# Fitting a helical minibinder to a HEPN AbiU2-like domain

The site on this HEPN AbiU2-like domain-containing protein from Collinsella posed a problem of mixed chemistry. Its helices placed aliphatic and aromatic side chains beside charged ones, so a 64-residue minibinder had to cover nonpolar surface while accommodating polar groups.

Target sequence: MYHESDHTVDAAKKELNAGLLELLERCSYLYNEAFYANTKLAILRELSKASSDYENEVICAGCFFRFTQLALTESCFMNCARLFDAKSDVNIGNLIEDVKSHSAEIDALAISLFNDRPNFDRLNPIVHPLAKDEERFYPK

Starting binder: MFEEIFRSFSEVINTDDPDEAVEILKKYYGPDNEELLELVKEAVKKGNKPLLFFLIIALAAKSS

Folding the sequences together gives this model.
Amino acid sequence: MYHESDHTVDAAKKELNAGLLELLERCSYLYNEAFYANTKLAILRELSKASSDYENEVICAGCFFRFTQLALTESCFMNCARLFDAKSDVNIGNLIEDVKSHSAEIDALAISLFNDRPNFDRLNPIVHPLAKDEERFYPK
Amino acid sequence: MFEEIFRSFSEVINTDDPDEAVEILKKYYGPDNEELLELVKEAVKKGNKPLLFFLIIALAAKSS
Repeated sequence: MYHESDHTVDAAKKELNAGLLELLERCSYLYNEAFYANTKLAILRELSKASSDYENEVICAGCFFRFTQLALTESCFMNCARLFDAKSDVNIGNLIEDVKSHSAEIDALAISLFNDRPNFDRLNPIVHPLAKDEERFYPK
Repeated sequence: MFEEIFRSFSEVINTDDPDEAVEILKKYYGPDNEELLELVKEAVKKGNKPLLFFLIIALAAKSS
């Protein structure tokens, strides 16, 4: 018998949805930081290969490549620093601890979503890290 | 724990098959969290990588 009060389920969903959305937004931010750090490392690897394979061309534009490598290195370091910043509320360690402290609520949400699958997409705060730079930093 | 989260995510993000993704995550975090594992299938089906990352973190948190 699955006829439950809609008000009770809706109230639990509203409270849990707000908390889950905040956790998902932190997770999306940290996912973006990891993705951009890895992307910047890949670009740095290609620049390093280019300076080995195309030495004369890199020398001719040396200031551009040097400053580009320095900027990417600093930017990648900042991505990593934000991922693991113990002084920030938003870091991987704190996310894991908050997920642990809300474990029963996350389990209840998972069970609720399988009983009411049409609401699954409402919990999808998508921030595409490569689609739009402004939406990446200012999710709606 | 961080290494396991990123390694398991890297393996799962390379598959389009929701059932394969679940089998990979069972190897890392065990079979016990069936509701979370079913949500993993939905995240893979919808291509929602941030949600997939969250679900992996949730699985890791329950395993530690």

All structures and effects described here were predicted by computer, and binding was never measured. Every edit was made to the binder and judged against the working design, the best so far.

## Binder helices 3 and 4

Step 1 combined N48Y+F54L. N48 had hydrogen-bonded to target N124, and F54 had lain against target L24, C27 and I106. Predicted affinity was essentially unchanged, and neither edit was kept. Y48 met target F120 and N124, while L54 met L23 and L24, so the new packing may have offset what was lost.

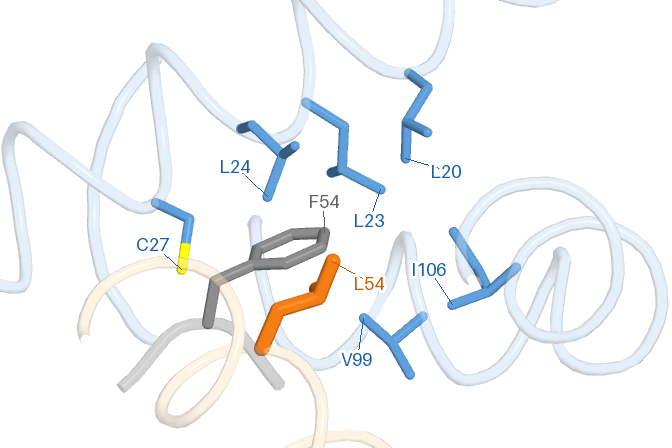
F54L near target L23, L24, C27 and I106, with the old side chain gray, the new one orange and target residues blue. In every panel, a dashed line is a polar contact in that particular model; some don't hold up in repeat predictions, and the text doesn't count them.

Step 2, K62T, replaced a lysine that formed a salt bridge with target D107. The binder was predicted to bind worse. It could not be placed reliably, though a short, neutral threonine would be unable to preserve that ion pair.

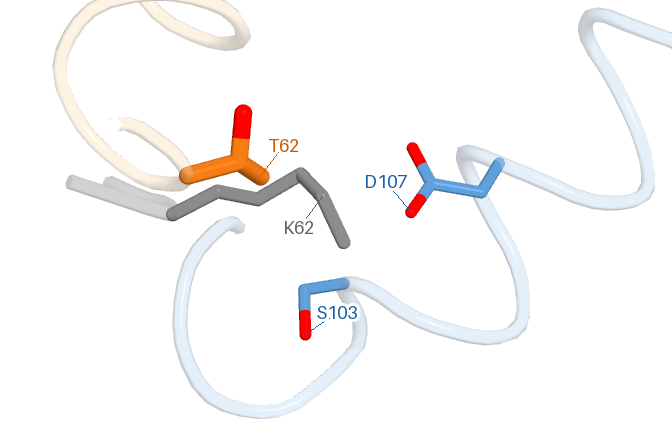
K62T beside target S103 and D107.

In step 3, E35D+F53Y altered a glutamate resting on target A110, I111 and F114 and a phenylalanine contacting target C27, Y31 and I92. Predicted affinity was lower. The binder's position was too uncertain to read contacts or blame either edit.

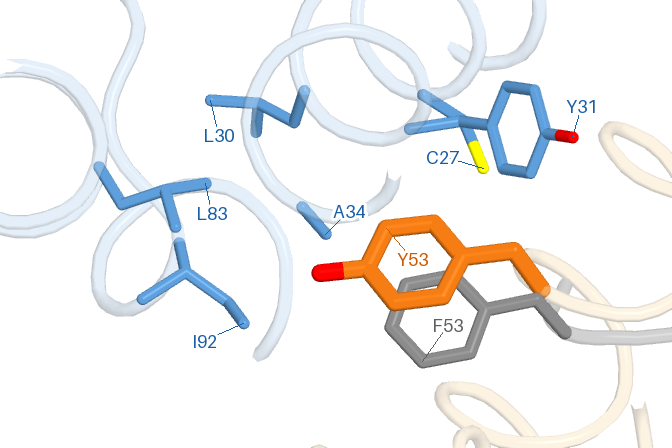
F53Y among target C27, Y31 and I92.

Step 4 paired the same ring edit with another, as L39T+F53Y; L39 had touched target A110, L113 and F120. The result was a predicted loss, again without a trustworthy pose. Suspicion fell on the shared tyrosine, but it had not been tested alone.

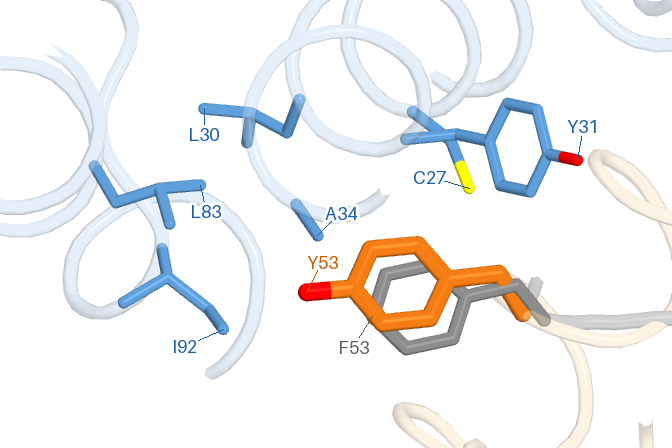
F53Y with target L30, Y31, A34 and I92.

Step 5 made only E35Y, at the glutamate lying over target A110, I111 and F114. The modelled interface improved, and Y35 entered the working design. It touched the same residues, and an aromatic ring probably suited this nonpolar patch better than a carboxylate.

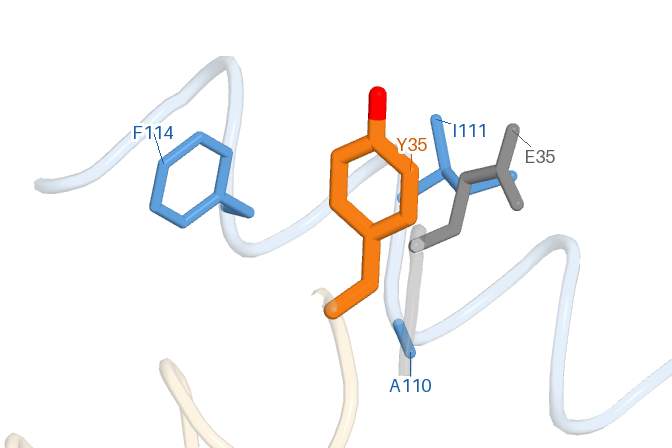
E35Y against target A110, I111 and F114.

Step 6, Y35E+E42Y, took the ring off that patch and replaced E42, which had paired with target R117 and contacted F120. Predicted affinity was lower. E35 only grazed target I111, and Y42 leaned on R117 without a salt bridge. The reversal alone could have explained the loss, leaving the cost of E42Y unclear.

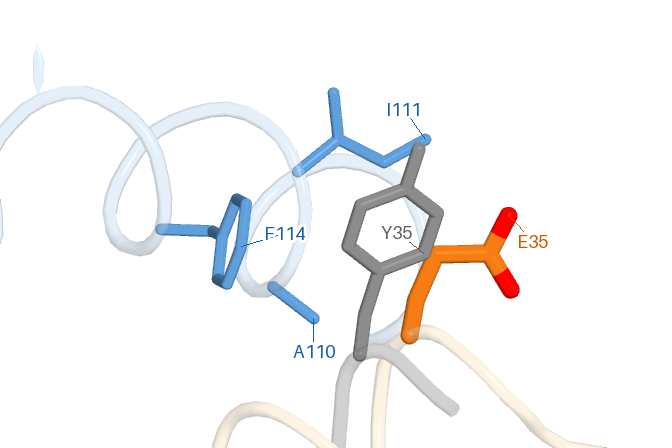
Y35E near target A110, I111 and F114.

Step 7 tried K62N at the lysine paired with target D107. The modelled interface deteriorated. N62 still hydrogen-bonded to D107, but binder F53 lost contact with target L30. A neutral donor seemed a poor substitute for a positive charge.

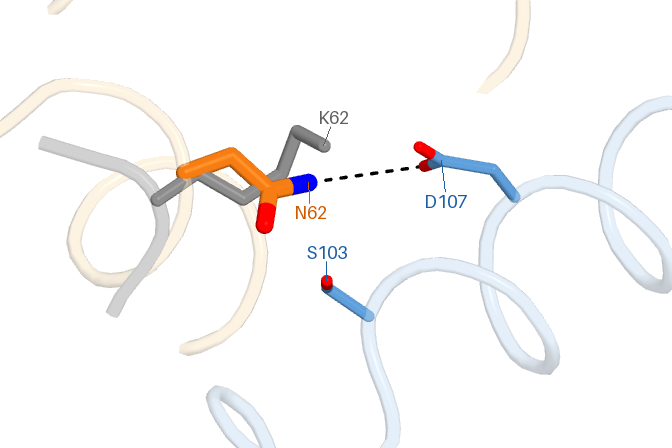
K62N next to target S103 and D107.

In step 8, K49L replaced a lysine lying along target Y31. This variant was predicted to bind worse. L49 still touched Y31, while binder F53 again slipped off target L30. The contacts gave no clear reason, although a branched side chain may have shifted nearby packing.

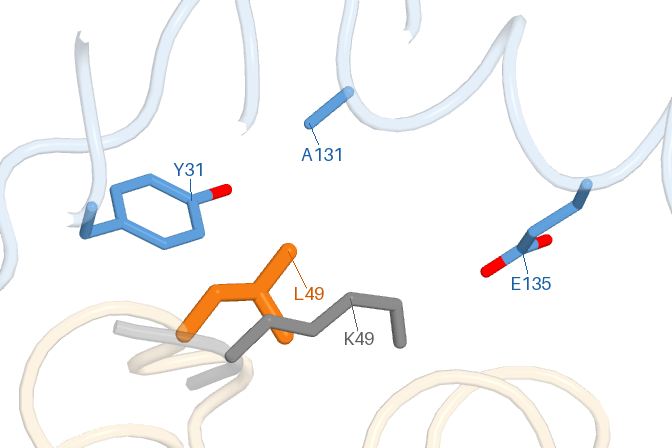
K49L with target Y31, A131 and E135.

## Helix 1 and the charged contacts

Step 9, F2Y+F9I, changed two helix 1 rings: F2 had contacted target F84, G93 and I96, and F9 target Y31 and A34. A predicted loss followed. Y2 no longer reached I96, I9 had no consistent partner, and helix 4 lost contact with target V99 and K100. Binder I13 reached target Y31, apparently without making up for the thinner packing.

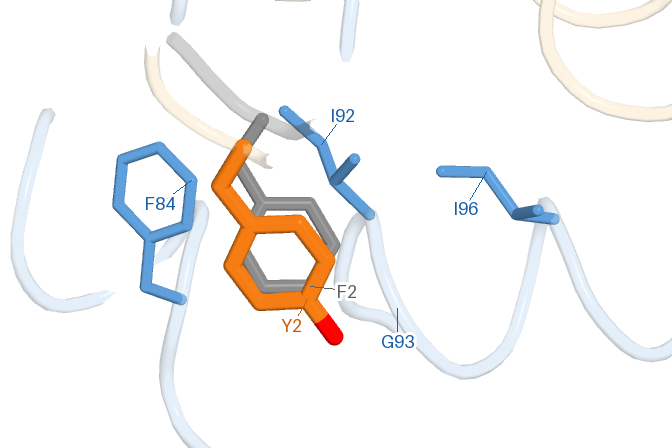
F2Y beside target F84, G93 and I96.

Step 10 introduced S10T+E42F. S10 had hydrogen-bonded to target N38, and E42 had formed the salt bridge with target R117. Predicted affinity was lower. Neither replacement kept a stable contact, so the loss of either polar interaction, or both, was a plausible cause.

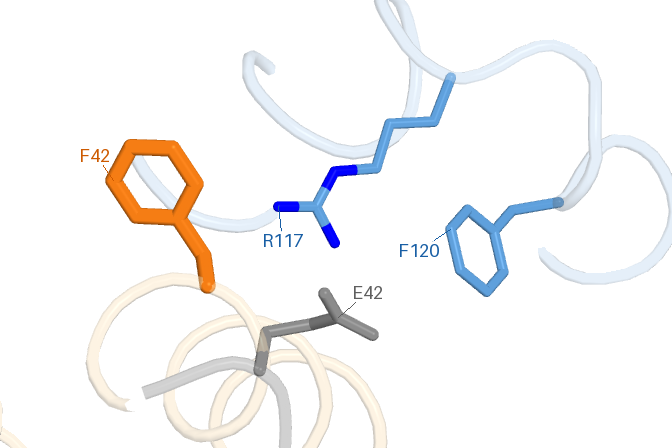
E42F near target R117 and F120.

Step 11, F6M+K62L, altered a ring that only brushed target A34, along with the lysine at target D107. The modelled interface deteriorated. M6 grazed target A34 and N38, L62 settled against S103 and I106, and binder F2 lost part of its packing. The missing salt bridge was a likely contributor.

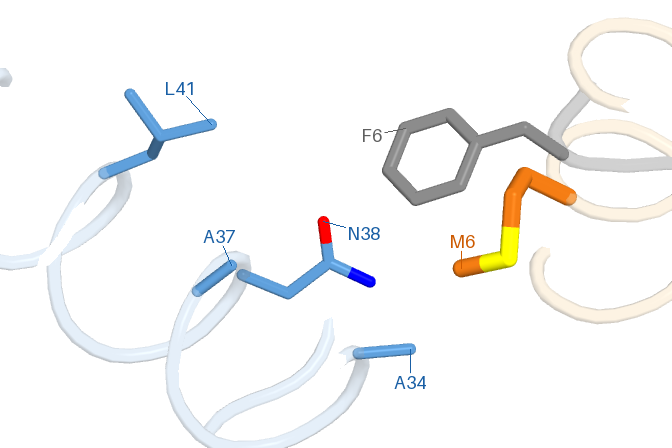
F6M with target A34, A37 and N38.

Step 12 applied L39Y+F53Y. L39 had rested on target A110, L113 and F120, and F53 among target C27, L30, Y31, A34 and I92. Predicted affinity was far lower, and no dependable pose emerged. Crowding at 39 or a buried hydroxyl at 53 might have been responsible.

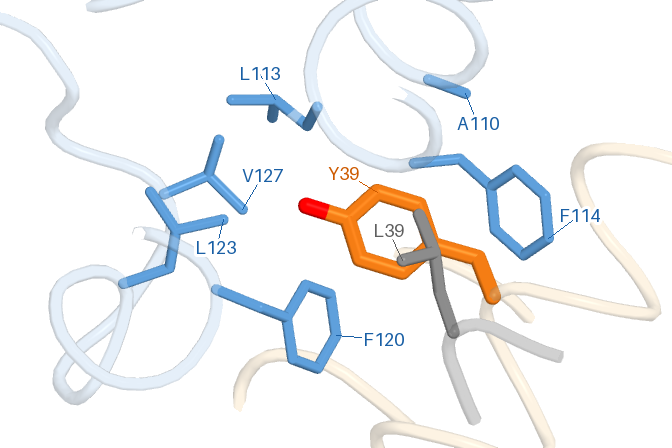
L39Y among target A110, L113 and F120.

Step 13 isolated K62L, removing the charged partner of target D107. The binder was predicted to bind worse. L62 again met target S103 and I106, while binder F54 lost target I106 and binder I57 lost target L95 and V99. Together with the threonine and asparagine results, this suggested that position 62 needed its charge.

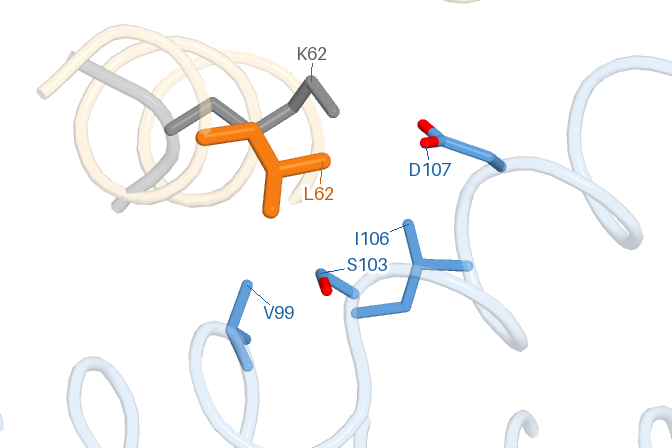
K62L beside target S103, I106 and D107.

Step 14, K46Q, neutralized a lysine that touched target F120 and formed a salt bridge with D121. Predicted affinity barely moved, and K46 stayed. Q46 held no lasting contact, implying that this ion pair contributed little, perhaps because water competed for it.

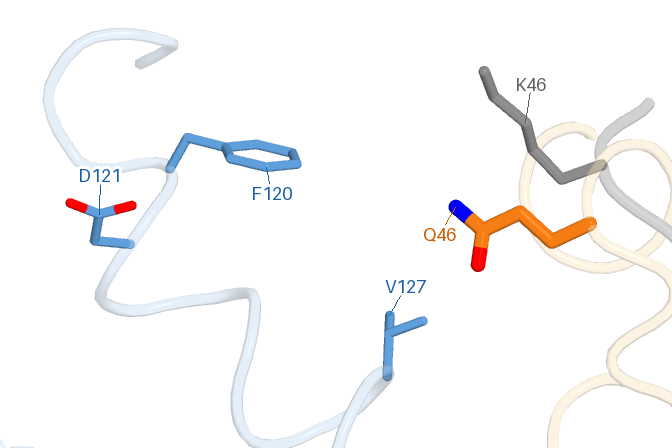
K46Q near target F120 and D121.

## Around target Y31 and its neighboring surfaces

In step 15, P50V replaced a proline contacting target Y31 and V127. The modelled interface was about as good as before, and the edit was not adopted. V50 met target C27, S28 and Y31, suggesting that another compact side chain could serve here.

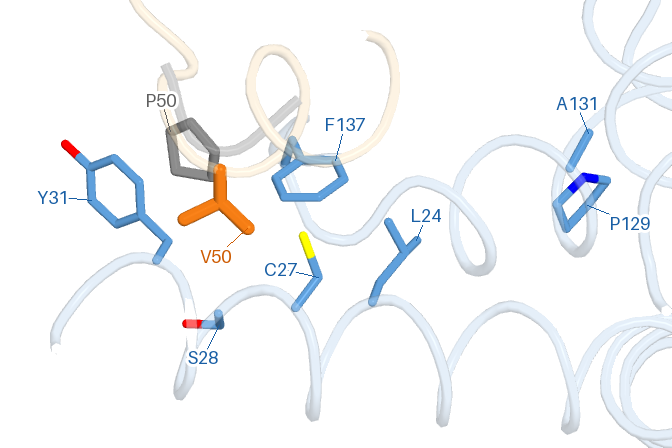
P50V with target C27, S28 and Y31.

Step 16 combined F2E+A58H. F2 had covered target F84, G93 and I96, whereas A58 had scarcely reached target V99 and I106. Predicted affinity was higher, and both edits joined the working design. E2 contacted target F84 and I92 and hydrogen-bonded to the G93 backbone. H58 lay against target I106 and hydrogen-bonded to D107, as binder Y35 now did too. These polar contacts probably helped, though credit could not be divided between the edits.

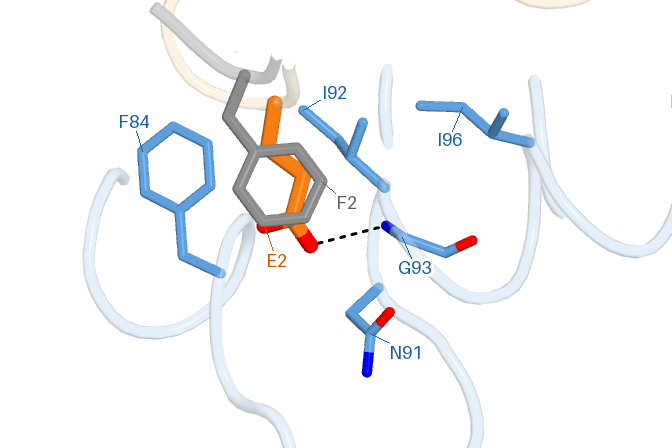
F2E beside target F84, I92 and G93.

Step 17, L39N+P50A, changed the leucine on target A110, L113 and F120 and the proline on target Y31 and V127. The pair brought a predicted gain and was carried forward. N39 hydrogen-bonded to the target A110 backbone while still touching L113, and A50 stayed on Y31. Binder I5 and I13 also gained contacts with target I92 and Y138, respectively. The new hydrogen bond or a subtle reseating could have accounted for the gain.

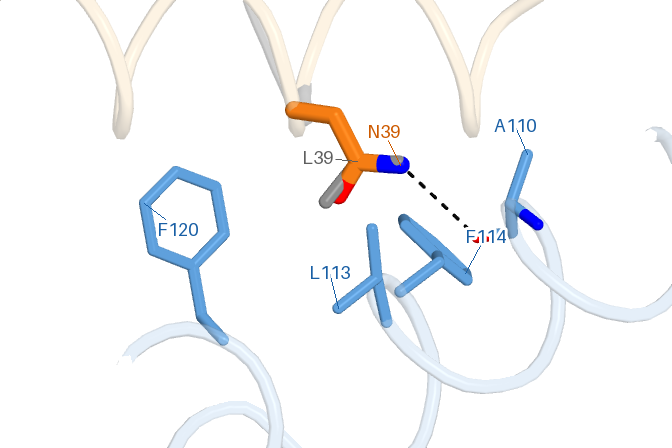
L39N near target A110, L113 and F120.

Step 18 tested S10L+I13L. S10 had hydrogen-bonded to target N38, and I13 had contacted target F35 and Y138. The modelled interface deteriorated. Both leucines pressed on N38, binder F6 lost target A37 and N38, and the salt bridge from binder E42 to target R117 disappeared. Despite new hydrogen bonds elsewhere, crowding a polar amide with hydrocarbon probably disturbed the fit.

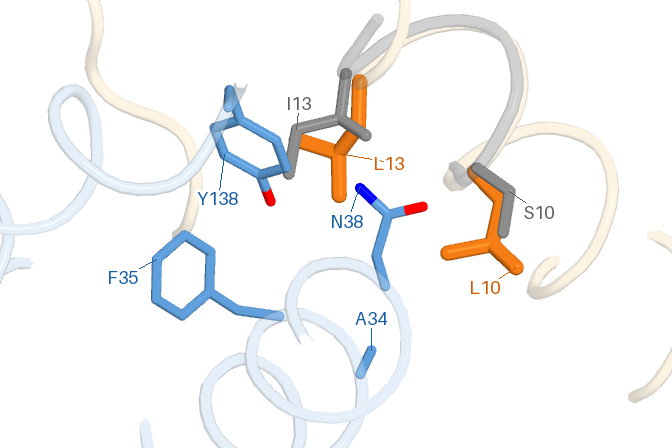
S10L+I13L with target F35, N38 and Y138.

In step 19, F53Y+A61L altered the ring among target C27, L30, Y31 and A34 and the alanine on target V99. A large predicted loss resulted. Y53 exchanged target C27 for I92, L61 spread across I96, V99 and K100, and the salt bridge to target R117 was lost. Every variant containing F53Y had fared worse, consistent with a hydroxyl being unwelcome in this largely nonpolar pocket, although a second edit always accompanied it.

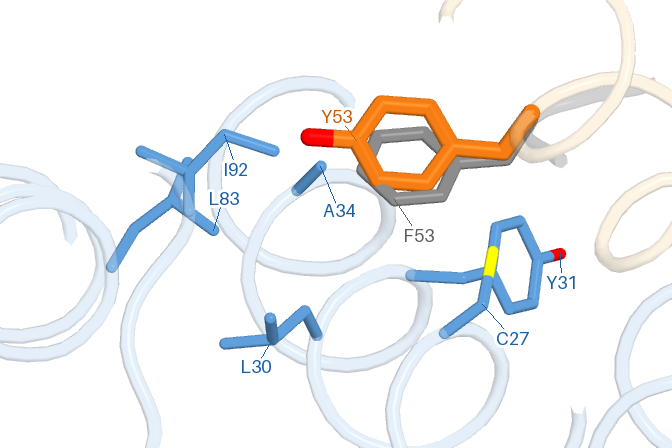
F53Y among target C27, L30, Y31 and A34.

## The whole interface

The best design came from step 17 and carried F2E+E35Y+L39N+P50A+A58H. It was predicted to bind far better than the start, with a confidently modelled interface.

Final binder: MEEEIFRSFSEVINTDDPDEAVEILKKYYGPDNEYLLENVKEAVKKGNKALLFFLIIHLAAKSS

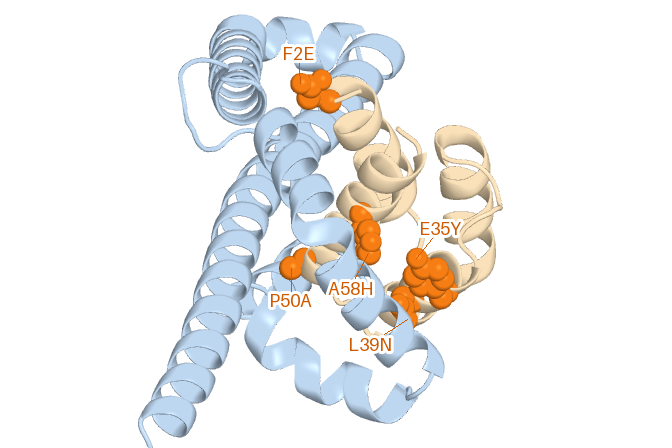
The final complex, with the target pale blue, the binder pale orange and side chains differing from the start as orange spheres.

The predictions favored a nonpolar center, with binder F9 and F53 around target Y31 and A34, F54 by target L24 and C27, and I5 and I57 at target I96. The clearest single-edit lessons were an aromatic side chain at binder position 35, over target A110, I111 and F114, and a positive one at 62, facing target D107.

Around that center, paired edits supported hydrogen-bonding side chains at binder positions 2, 39 and 58, reaching the target G93 and A110 backbones and the D107 side chain, and a compact residue at 50. They also pointed to keeping the small, polar S10 at target N38 and the acidic E42 at target R117. Binder positions 46, 48 and 54 appeared more tolerant.

The predictions argued against a neutral residue at 62, leucine at 49 and, less conclusively, tyrosine at 53 or leucines together at 10 and 13.